# Fitting a nanobody to the sulfur reduction protein DsrE

A glycine, with no side chain to shield its backbone, lay in a surface loop of the target, the bacterial sulfur reduction protein DsrE. The starting binder, a nanobody, covered this loop and the helices and strands around it.

Target sequence: MSTVLITLREGPYGSEMPFTALKLAGTILAEHPQTAVRLFLVSDAVHCAVDQQTPPEGWPNIGEMLRDVIARGAEVKLCVTCVKARGLTYIPLIPGAGIGSMSDFSDWTVTSDRVISL

Starting nanobody: EVQLVESGGGLVQAGGSLRLSCAASGRTSSIHYMGWFRQAPGKERTFVARITLSVGGTYYADSVKGRFTISRDNAKNTVYLQMNSLKPEDTAIYYCAALTYVKGRPPEFYWGQGTQVTVSS

Co-folded model of the target and the binder:
């Protein structure tokens, strides 16, 4: 059994990295079912977890992708400082997404077998 | 520590149904998801289904989609696997599994002892 931490730093719809990170998380959950998947969202990536996203028709819905990987077993935390800095403290998040401190980020970093930054 | 105890295995004819149960005890508040794996004779253990306890999301291996349903009873820390339209290739030992998270520790994967399911033609 192994643990993968995916750190994501880019916001939705301004780069392909949130799509790639969520696709990777989902693929690991499907193809490596004994691998634990963690996502830690920092900086603008905290916007990926805001509930009720409605991107233009034809765009992948990053919020729905995040909801799916949470439902399939990924553990997701958002950097608390990054959330506060962006005025998101009281904004509803996708169910299952949690808030994490730098202590949580540090803990996940040292207790994961693989760390991937996107 | 988490302990997992499976029940509900047995002998059934092809086309029949069985319901497996897995009761979790111990540090159950640390469980992130529970699920089922199976091991056919001479084969490696393979994924069947999982349920994420926080949001109730389910995920299934392609080979069982539409035939098997995983569910939970939060009041009893128990998950179920309803297996319908059983085929001889479903014959295996079925293992309950739980992924746990405790702050400051790596995630841990716990296994039950397994319950035999035999599907005769």
């Amino acid at each position: 059994m192994s643990t993968v931490l995916i750190t994501l730093r880019e916001g939705p719809y301004g780069s392909e990295m949130p799509f790639t990170a969520l696709k990777l998380a989902g693929t690991i959950l499907a193809e490596h079912p004994q691998t634990a998947v963690r996502l830690f969202l920092v900086s603008d990536a905290v916007h990926c977890a805001v509930d009720q996203q409605t991107p233009p028709e034809g765009w992948p819905n990053i919020g729905e992708m995040l909801r799916d990987v949470i439902a399939r077993g990924a553990e997701v935390k958002l950097c608390v400082t990054c959330v506060k800095a962006r005025g998101l403290t009281y904004i509803p998040l996708i169910p299952g997404a949690g808030i994490g401190s730098m202590s949580d980020f540090s803990d996940w970093t040292v207790t994961s077998d693989r760390v991937i930054s996107l | 520590e988490v302990q997992l105890v499976e029940s509900g295995g047995g002998l059934v004819q092809a086309g029949g149904s069985l319901r497996l149960s897995c009761a979790a005890s111990g540090r159950t508040s640390s469980i992130h998801y529970m699920g089922w794996f199976r091991q056919a004779p001479g084969k490696e253990r393979t994924f069947v289904a999982r349920i994420t306890l926080s949001v109730g999301g389910t995920y299934y291996a392609d080979s069982v989609k539409g035939r098997f349903t995983i569910s939970r009873d939060n009041a009893k820390n128990t998950v179920y696997l309803q297996m319908n339209s059983l085929k001889p290739e479903d014959t295996a030992i079925y293992y309950c599994a739980a992924l746990t998270y405790v702050k400051g520790r790596p995630p841990e994967f716990y296994w039950g002892q397994g319950t035999q399911v035999t599907v005769s033609s």

With residues numbered sequentially along each chain, not by an antibody scheme, that glycine was the target's Gly73. The nanobody's first two binding loops, CDR1 and CDR2, gathered around it, while CDR3 stretched from the target's Met1 to its Asp104. Framework residues rested against the target's Pro33 and Gln34.

Every structure here was computed, and every outcome came from comparing predicted interfaces, not from measurement. Each design was made by swapping residues in the best one so far, called the template.

## CDR3 and the target's strands

The first design combined Y101V, P106F and F109W in CDR3. In the template, Tyr101 lay against the target's Glu75, Pro106 against its Thr111, and Phe109 against its Met1 and Gln34. This variant was predicted to leave the nanobody less able to bind. It could not be placed reliably on the target, so no contacts explained the loss and no single swap could be blamed.

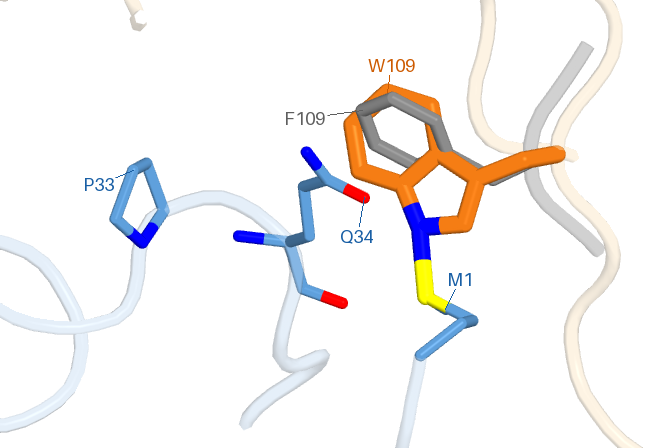
The F109W swap beside the target's Met1, Pro33 and Gln34, with the old side chain in gray, the new one in orange and target residues in blue. Throughout, dashed lines are the polar contacts of just the one model drawn; the text goes by what most predictions agree on, which may be fewer bonds.

Y101E changed only the tyrosine that leaned on the target's Glu75. With this swap, the binder ended up binding better in the prediction, and the design became the template. Glu101 formed a salt bridge with the target's Arg38 while staying against Glu75, so the attraction probably outweighed the repulsion between neighboring acids. Elsewhere, the binder's Tyr59 gained a hydrogen bond to the target's Arg72, and its Thr52 lost one to the Gly73 backbone.

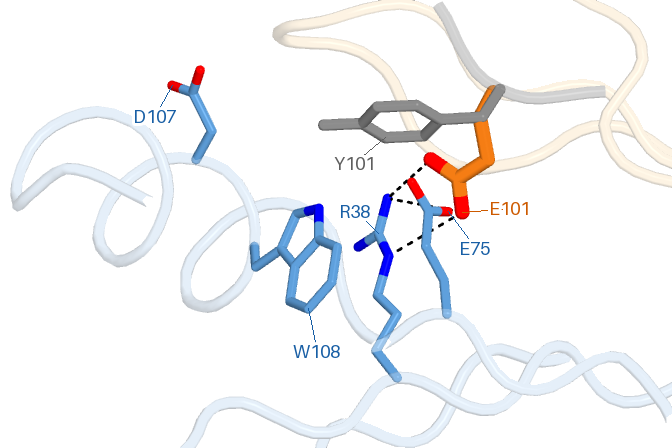
The Y101E swap with the target's Arg38, Glu75, Asp107 and Trp108.

P106E put a glutamate further along CDR3, in place of the proline resting on the target's Thr111. What it produced was far weaker predicted binding, with no dependable bound arrangement. Proline restricts the backbone, so its removal may have loosened the loop, and a new charge near the target's Asp113 may have added to the cost.

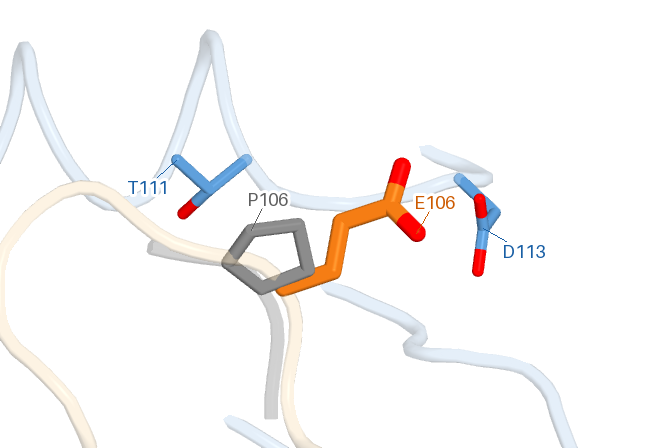
The P106E swap, laid onto the template's pose, near the target's Thr111 and Asp113.

P107M replaced the next proline, which nestled against Thr3, Ala36 and Arg38 on the target's strands. The variant was expected to be far less able to bind, and its position on the target was uncertain. A compact ring plausibly suited this spot better than a long, flexible chain.

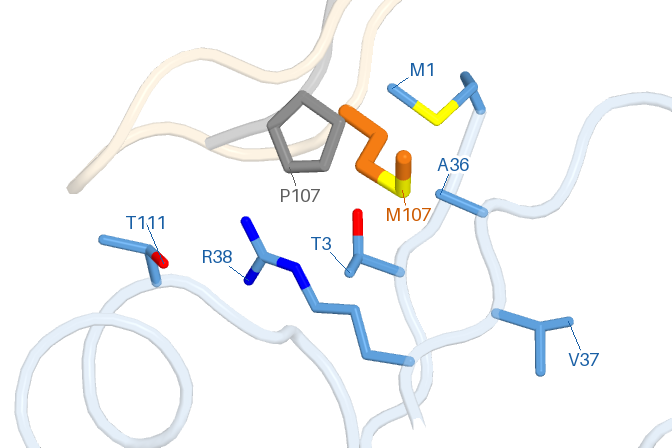
The P107M swap, laid onto the template's pose, among target residues including Thr3, Ala36 and Arg38.

## CDR1 and the target's loop backbone

Y33L exchanged the CDR1 tyrosine lying on the target's Gly73 for a smaller, nonpolar residue. The binder ended up with about the same computed binding as before, and the template stayed. Leu33 only grazed Gly73. The binder's Thr52 regained its hydrogen bond to that glycine and its Lys103 found the target's Ser103, while its Arg50 lost a bond to the target's Pro33 backbone. The aromatic ring was apparently dispensable.

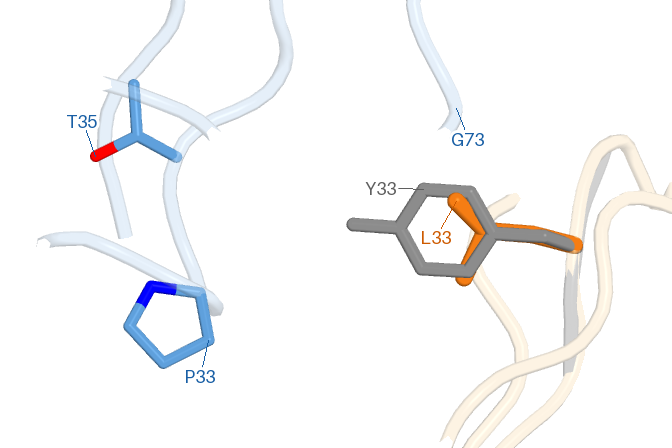
The Y33L swap with the target's Pro33, Thr35 and Gly73.

Y33R replaced the same tyrosine over Gly73 with arginine. This produced tighter predicted binding, and the swap joined Y101E in the template. Arg33 hydrogen-bonded to the backbone of the target's Pro33 and Thr35, and the binder's Thr52 settled against Gly73 and bonded to it again. The binder gave up bonds from Arg50 to the target's Pro33 and from Tyr59 to the target's Arg72. Arginine's long reach and hydrogen-bond donors likely let it use backbone carbonyls that neither tyrosine nor leucine had engaged.

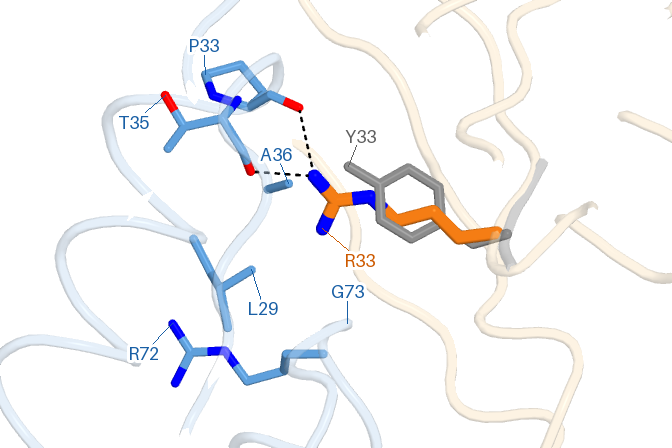
The Y33R swap among target residues including Pro33, Thr35 and Gly73.

## CDR3, the neighboring loops and the target's helices

K103N altered the CDR3 lysine that formed a salt bridge with Asp104 on a target helix. The variant was predicted to leave the nanobody far less able to bind. Asn103 still hydrogen-bonded to Asp104, but a short, neutral amide seemed a poor substitute for a charge pair. The binder's Arg33 also came to rest on Gly73 and lost its bond to the target's Pro33.

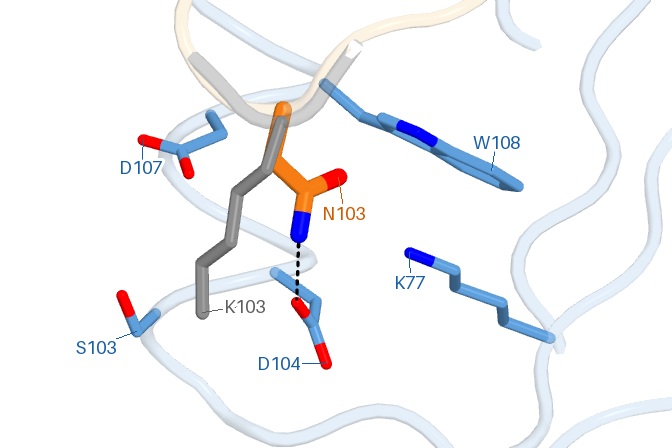
The K103N swap among target residues including Ser103, Asp104 and Asp107.

The next design joined H32Y in CDR1 with P106I and F109L in CDR3. His32 had bonded to the target's Gly73 backbone and touched its Glu75, while Pro106 had met the target's Thr111 and Phe109 its Met1 and Gln34. As for this trio, the binder ended up binding far worse in the prediction, and no trustworthy complex emerged. Losing Pro106 was a plausible cause, given P106E, but the effects could not be separated.

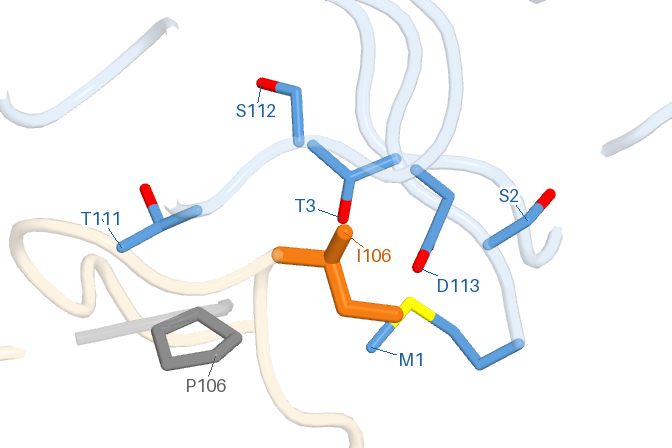
The P106I swap, laid onto the template's pose, near target residues including Thr3, Thr111 and Asp113.

R50L removed the CDR2 arginine that lay against the target's Leu29 and hydrogen-bonded to the target backbone at Leu29 and Arg72. The result was far weaker computed binding, without a reliable placement. Leucine could offer nonpolar contact, but its side chain donates no hydrogen bonds, which were probably what this position needed.

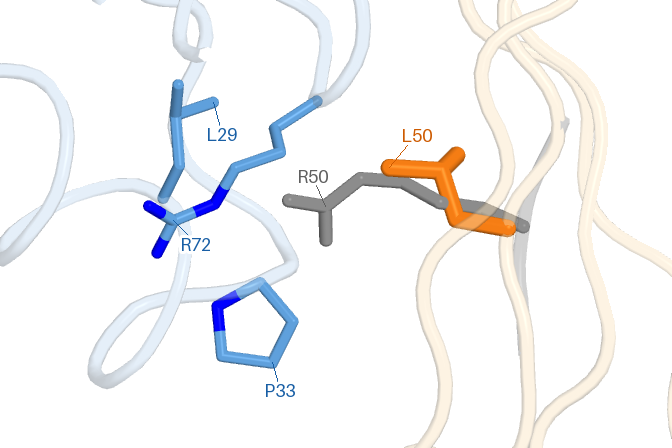
The R50L swap, laid onto the template's pose, with the target's Leu29, Pro33 and Arg72.

F109M replaced the CDR3 ring that covered the target's Met1 and Gln34. The variant was expected to be about as able to bind as the template and was not adopted. Met109 kept the same partners, and the binder's Leu99 gained contact with Met1. A flexible nonpolar chain appeared to serve as well as an aromatic one.

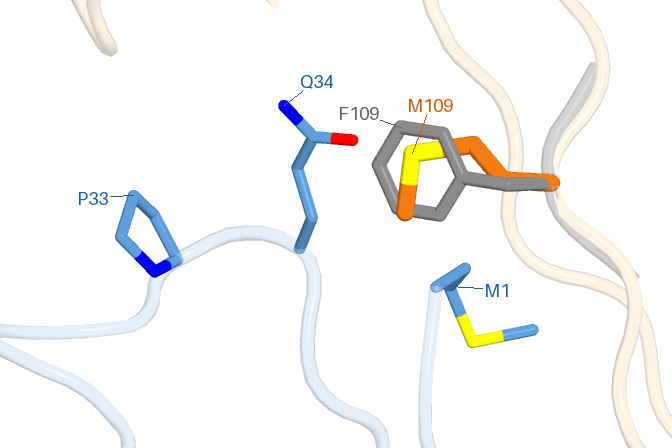
The F109M swap with the target's Met1, Pro33 and Gln34.

E101D, P107S and F109L changed CDR3 together. Glu101 had paired with the target's Arg38 beside Glu75, Pro107 had sat on the target's Thr3, Ala36 and Arg38, and Phe109 on its Met1 and Gln34. Here the binder ended up with far worse predicted binding and no clear docking position. Aspartate may have been too short for the salt bridge, or serine may have relaxed the loop, but this design isolated neither idea.

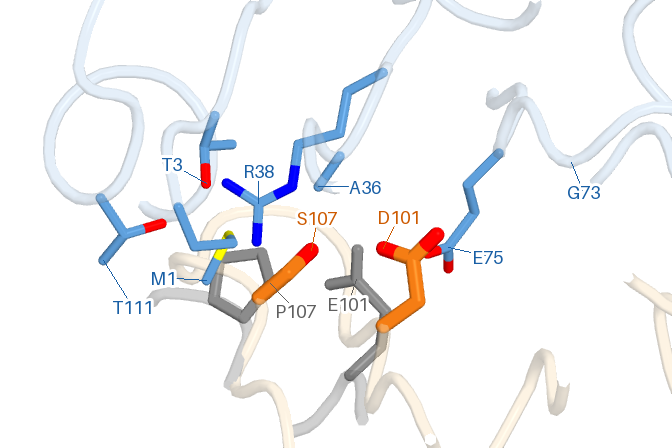
The P107S and E101D swaps, laid onto the template's pose, near target residues including Thr3, Ala36, Arg38 and Glu75.

Another design combined T52L and Y59E in CDR2 with P106H in CDR3. Thr52 had bonded to the target backbone at Ala71 and Gly73, Tyr59 had lain across the target's Ala30 and Arg72, and Pro106 had touched its Thr111. What these swaps produced was far weaker modelled binding. The complex was too uncertain to show contacts, and although Pro106 had again been lost, either CDR2 swap could also have contributed.

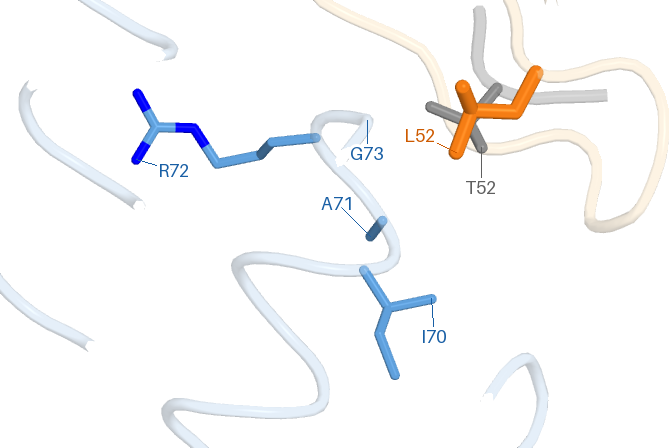
The T52L swap with the target's Ile70, Ala71, Arg72 and Gly73.

G56S in CDR2 came together with T100V and F109M in CDR3. Neither Gly56 nor Thr100 had touched the target consistently, whereas Phe109 had covered its Met1 and Gln34. This variant was predicted to leave the nanobody better able to bind, and all three swaps entered the template. Ser56 and Val100 made no lasting contact either, and Met109 kept the phenylalanine's partners. The binder's Leu99 reached Met1, and its Gly104 backbone bonded to the target's Asp107. Since F109M alone had changed little, one or both of the other swaps may have helped through loop shape, though the contacts did not establish how.

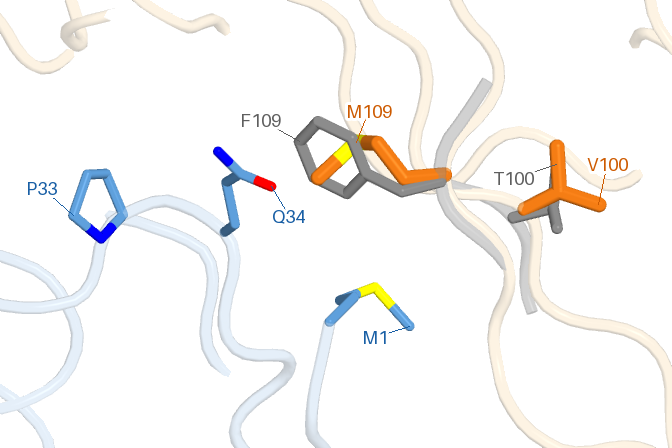
The F109M and T100V swaps with the target's Met1, Pro33 and Gln34.

## CDR2 and the helix leading into Gly73

R50I put a branched, nonpolar residue in place of the arginine bonded to the backbone of the target's Leu29 and Arg72. As for this swap, the binder ended up binding far worse in the prediction and could not be positioned with confidence. Isoleucine thus echoed leucine, strengthening the inference that arginine's reach and polar tip mattered.

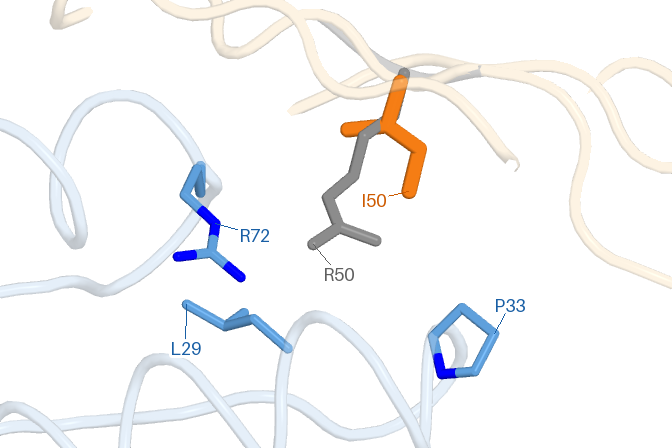
The R50I swap, laid onto the template's pose, with the target's Leu29, Pro33 and Arg72.

V55A trimmed the CDR2 valine that fitted against the target's Ile70, Ala71 and Pro95. It produced far weaker predicted binding. Ala55 merely brushed the target's Ile70 and Gly96. The binder's Thr52 lost its bonds to the Ala71 and Gly73 backbone, although its Arg50 gained one to the target's Pro33. Valine's methyl groups probably covered this nonpolar patch and steadied the surrounding loop.

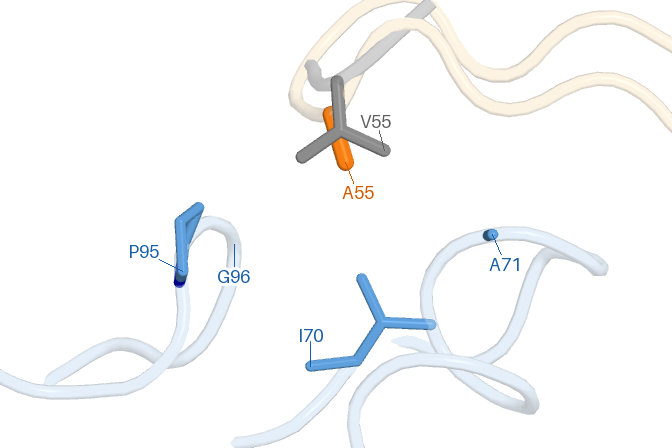
The V55A swap with the target's Ile70, Ala71, Pro95 and Gly96.

T52V exchanged a hydroxyl for a methyl group in the threonine that touched Gly73 and bonded to the target backbone there and at Ala71. The variant was expected to be better able to bind, and it became the template. Val52 only skimmed the target from Ile70 through Gly73, but the binder's Arg33 gained a bond to the Gly73 backbone, and its Arg50 gained one to the target's Pro33 backbone. Valine may have preserved threonine's shape while letting the arginines take over the hydrogen bonding.

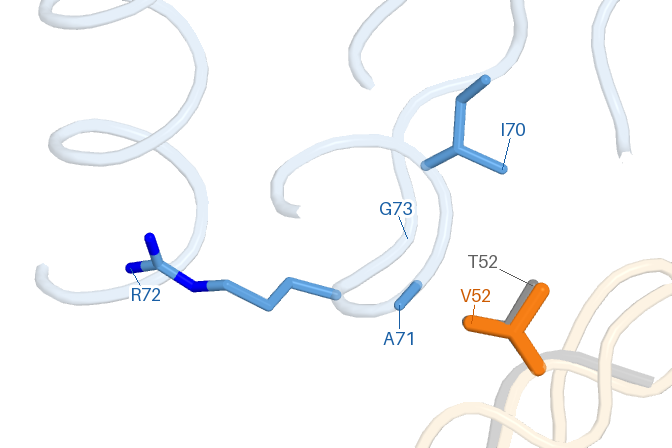
The T52V swap with the target's Ile70, Ala71, Arg72 and Gly73.

V52N placed a polar amide where that valine had lightly met the target's Ile70 through Gly73. The binder ended up with far worse computed binding, and no credible complex was found. Because both threonine and valine had been accommodated, a compact shape branching close to the backbone seemed more important here than polarity.

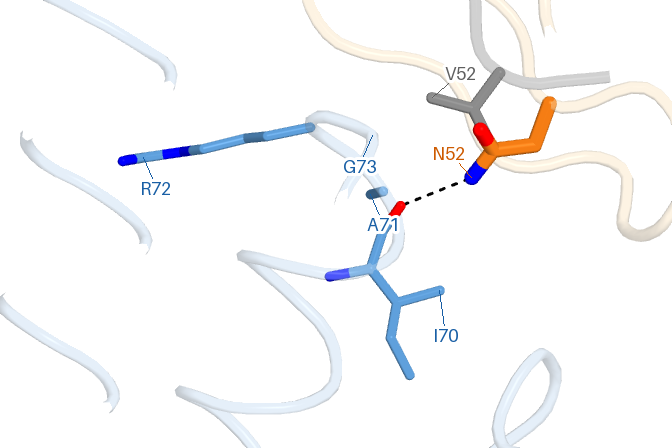
The V52N swap with the target's Ile70, Ala71, Arg72 and Gly73.

## The whole interface

The best design carried Y33R, T52V, G56S, T100V, Y101E and F109M. It was predicted to bind far better than the starting nanobody, and its interface was modelled with confidence.

Final nanobody: EVQLVESGGGLVQAGGSLRLSCAASGRTSSIHRMGWFRQAPGKERTFVARIVLSVSGTYYADSVKGRFTISRDNAKNTVYLQMNSLKPEDTAIYYCAALVEVKGRPPEMYWGQGTQVTVSS

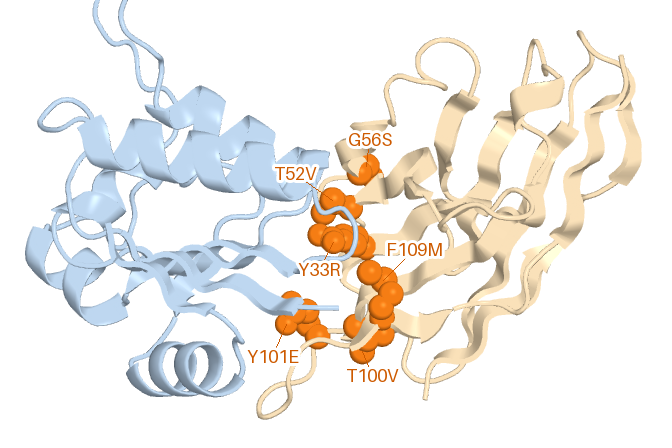
The final complex, with the target in pale blue, the binder in pale orange and side chains that differ from the start as orange spheres.

The predictions favored long hydrogen-bond donors facing the target's exposed backbone. The binder's Arg33 reached the target's Pro33, Thr35 and Gly73, and its Arg50 reached the target's Leu29, Pro33 and Arg72. They also favored complementary charges in CDR3, with Glu101 opposite the target's Arg38 and Lys103 opposite its Asp104.

Around these polar contacts, the preferred binder residues were compact: valines at 52 and 55 and prolines at 106 and 107. Position 109 accepted phenylalanine or methionine, while Ser56 and Val100 were supported only as part of a combination. The binder's His32 and Tyr59 were never changed alone, and its Phe37, Phe47, Leu99 and Trp111 were never changed at all, so the preferences at those contacts remained open.

The swaps to avoid, by these predictions, were those that made position 50 nonpolar, removed the charge at 103, shrank Val55, put an amide at 52 or gave up either CDR3 proline.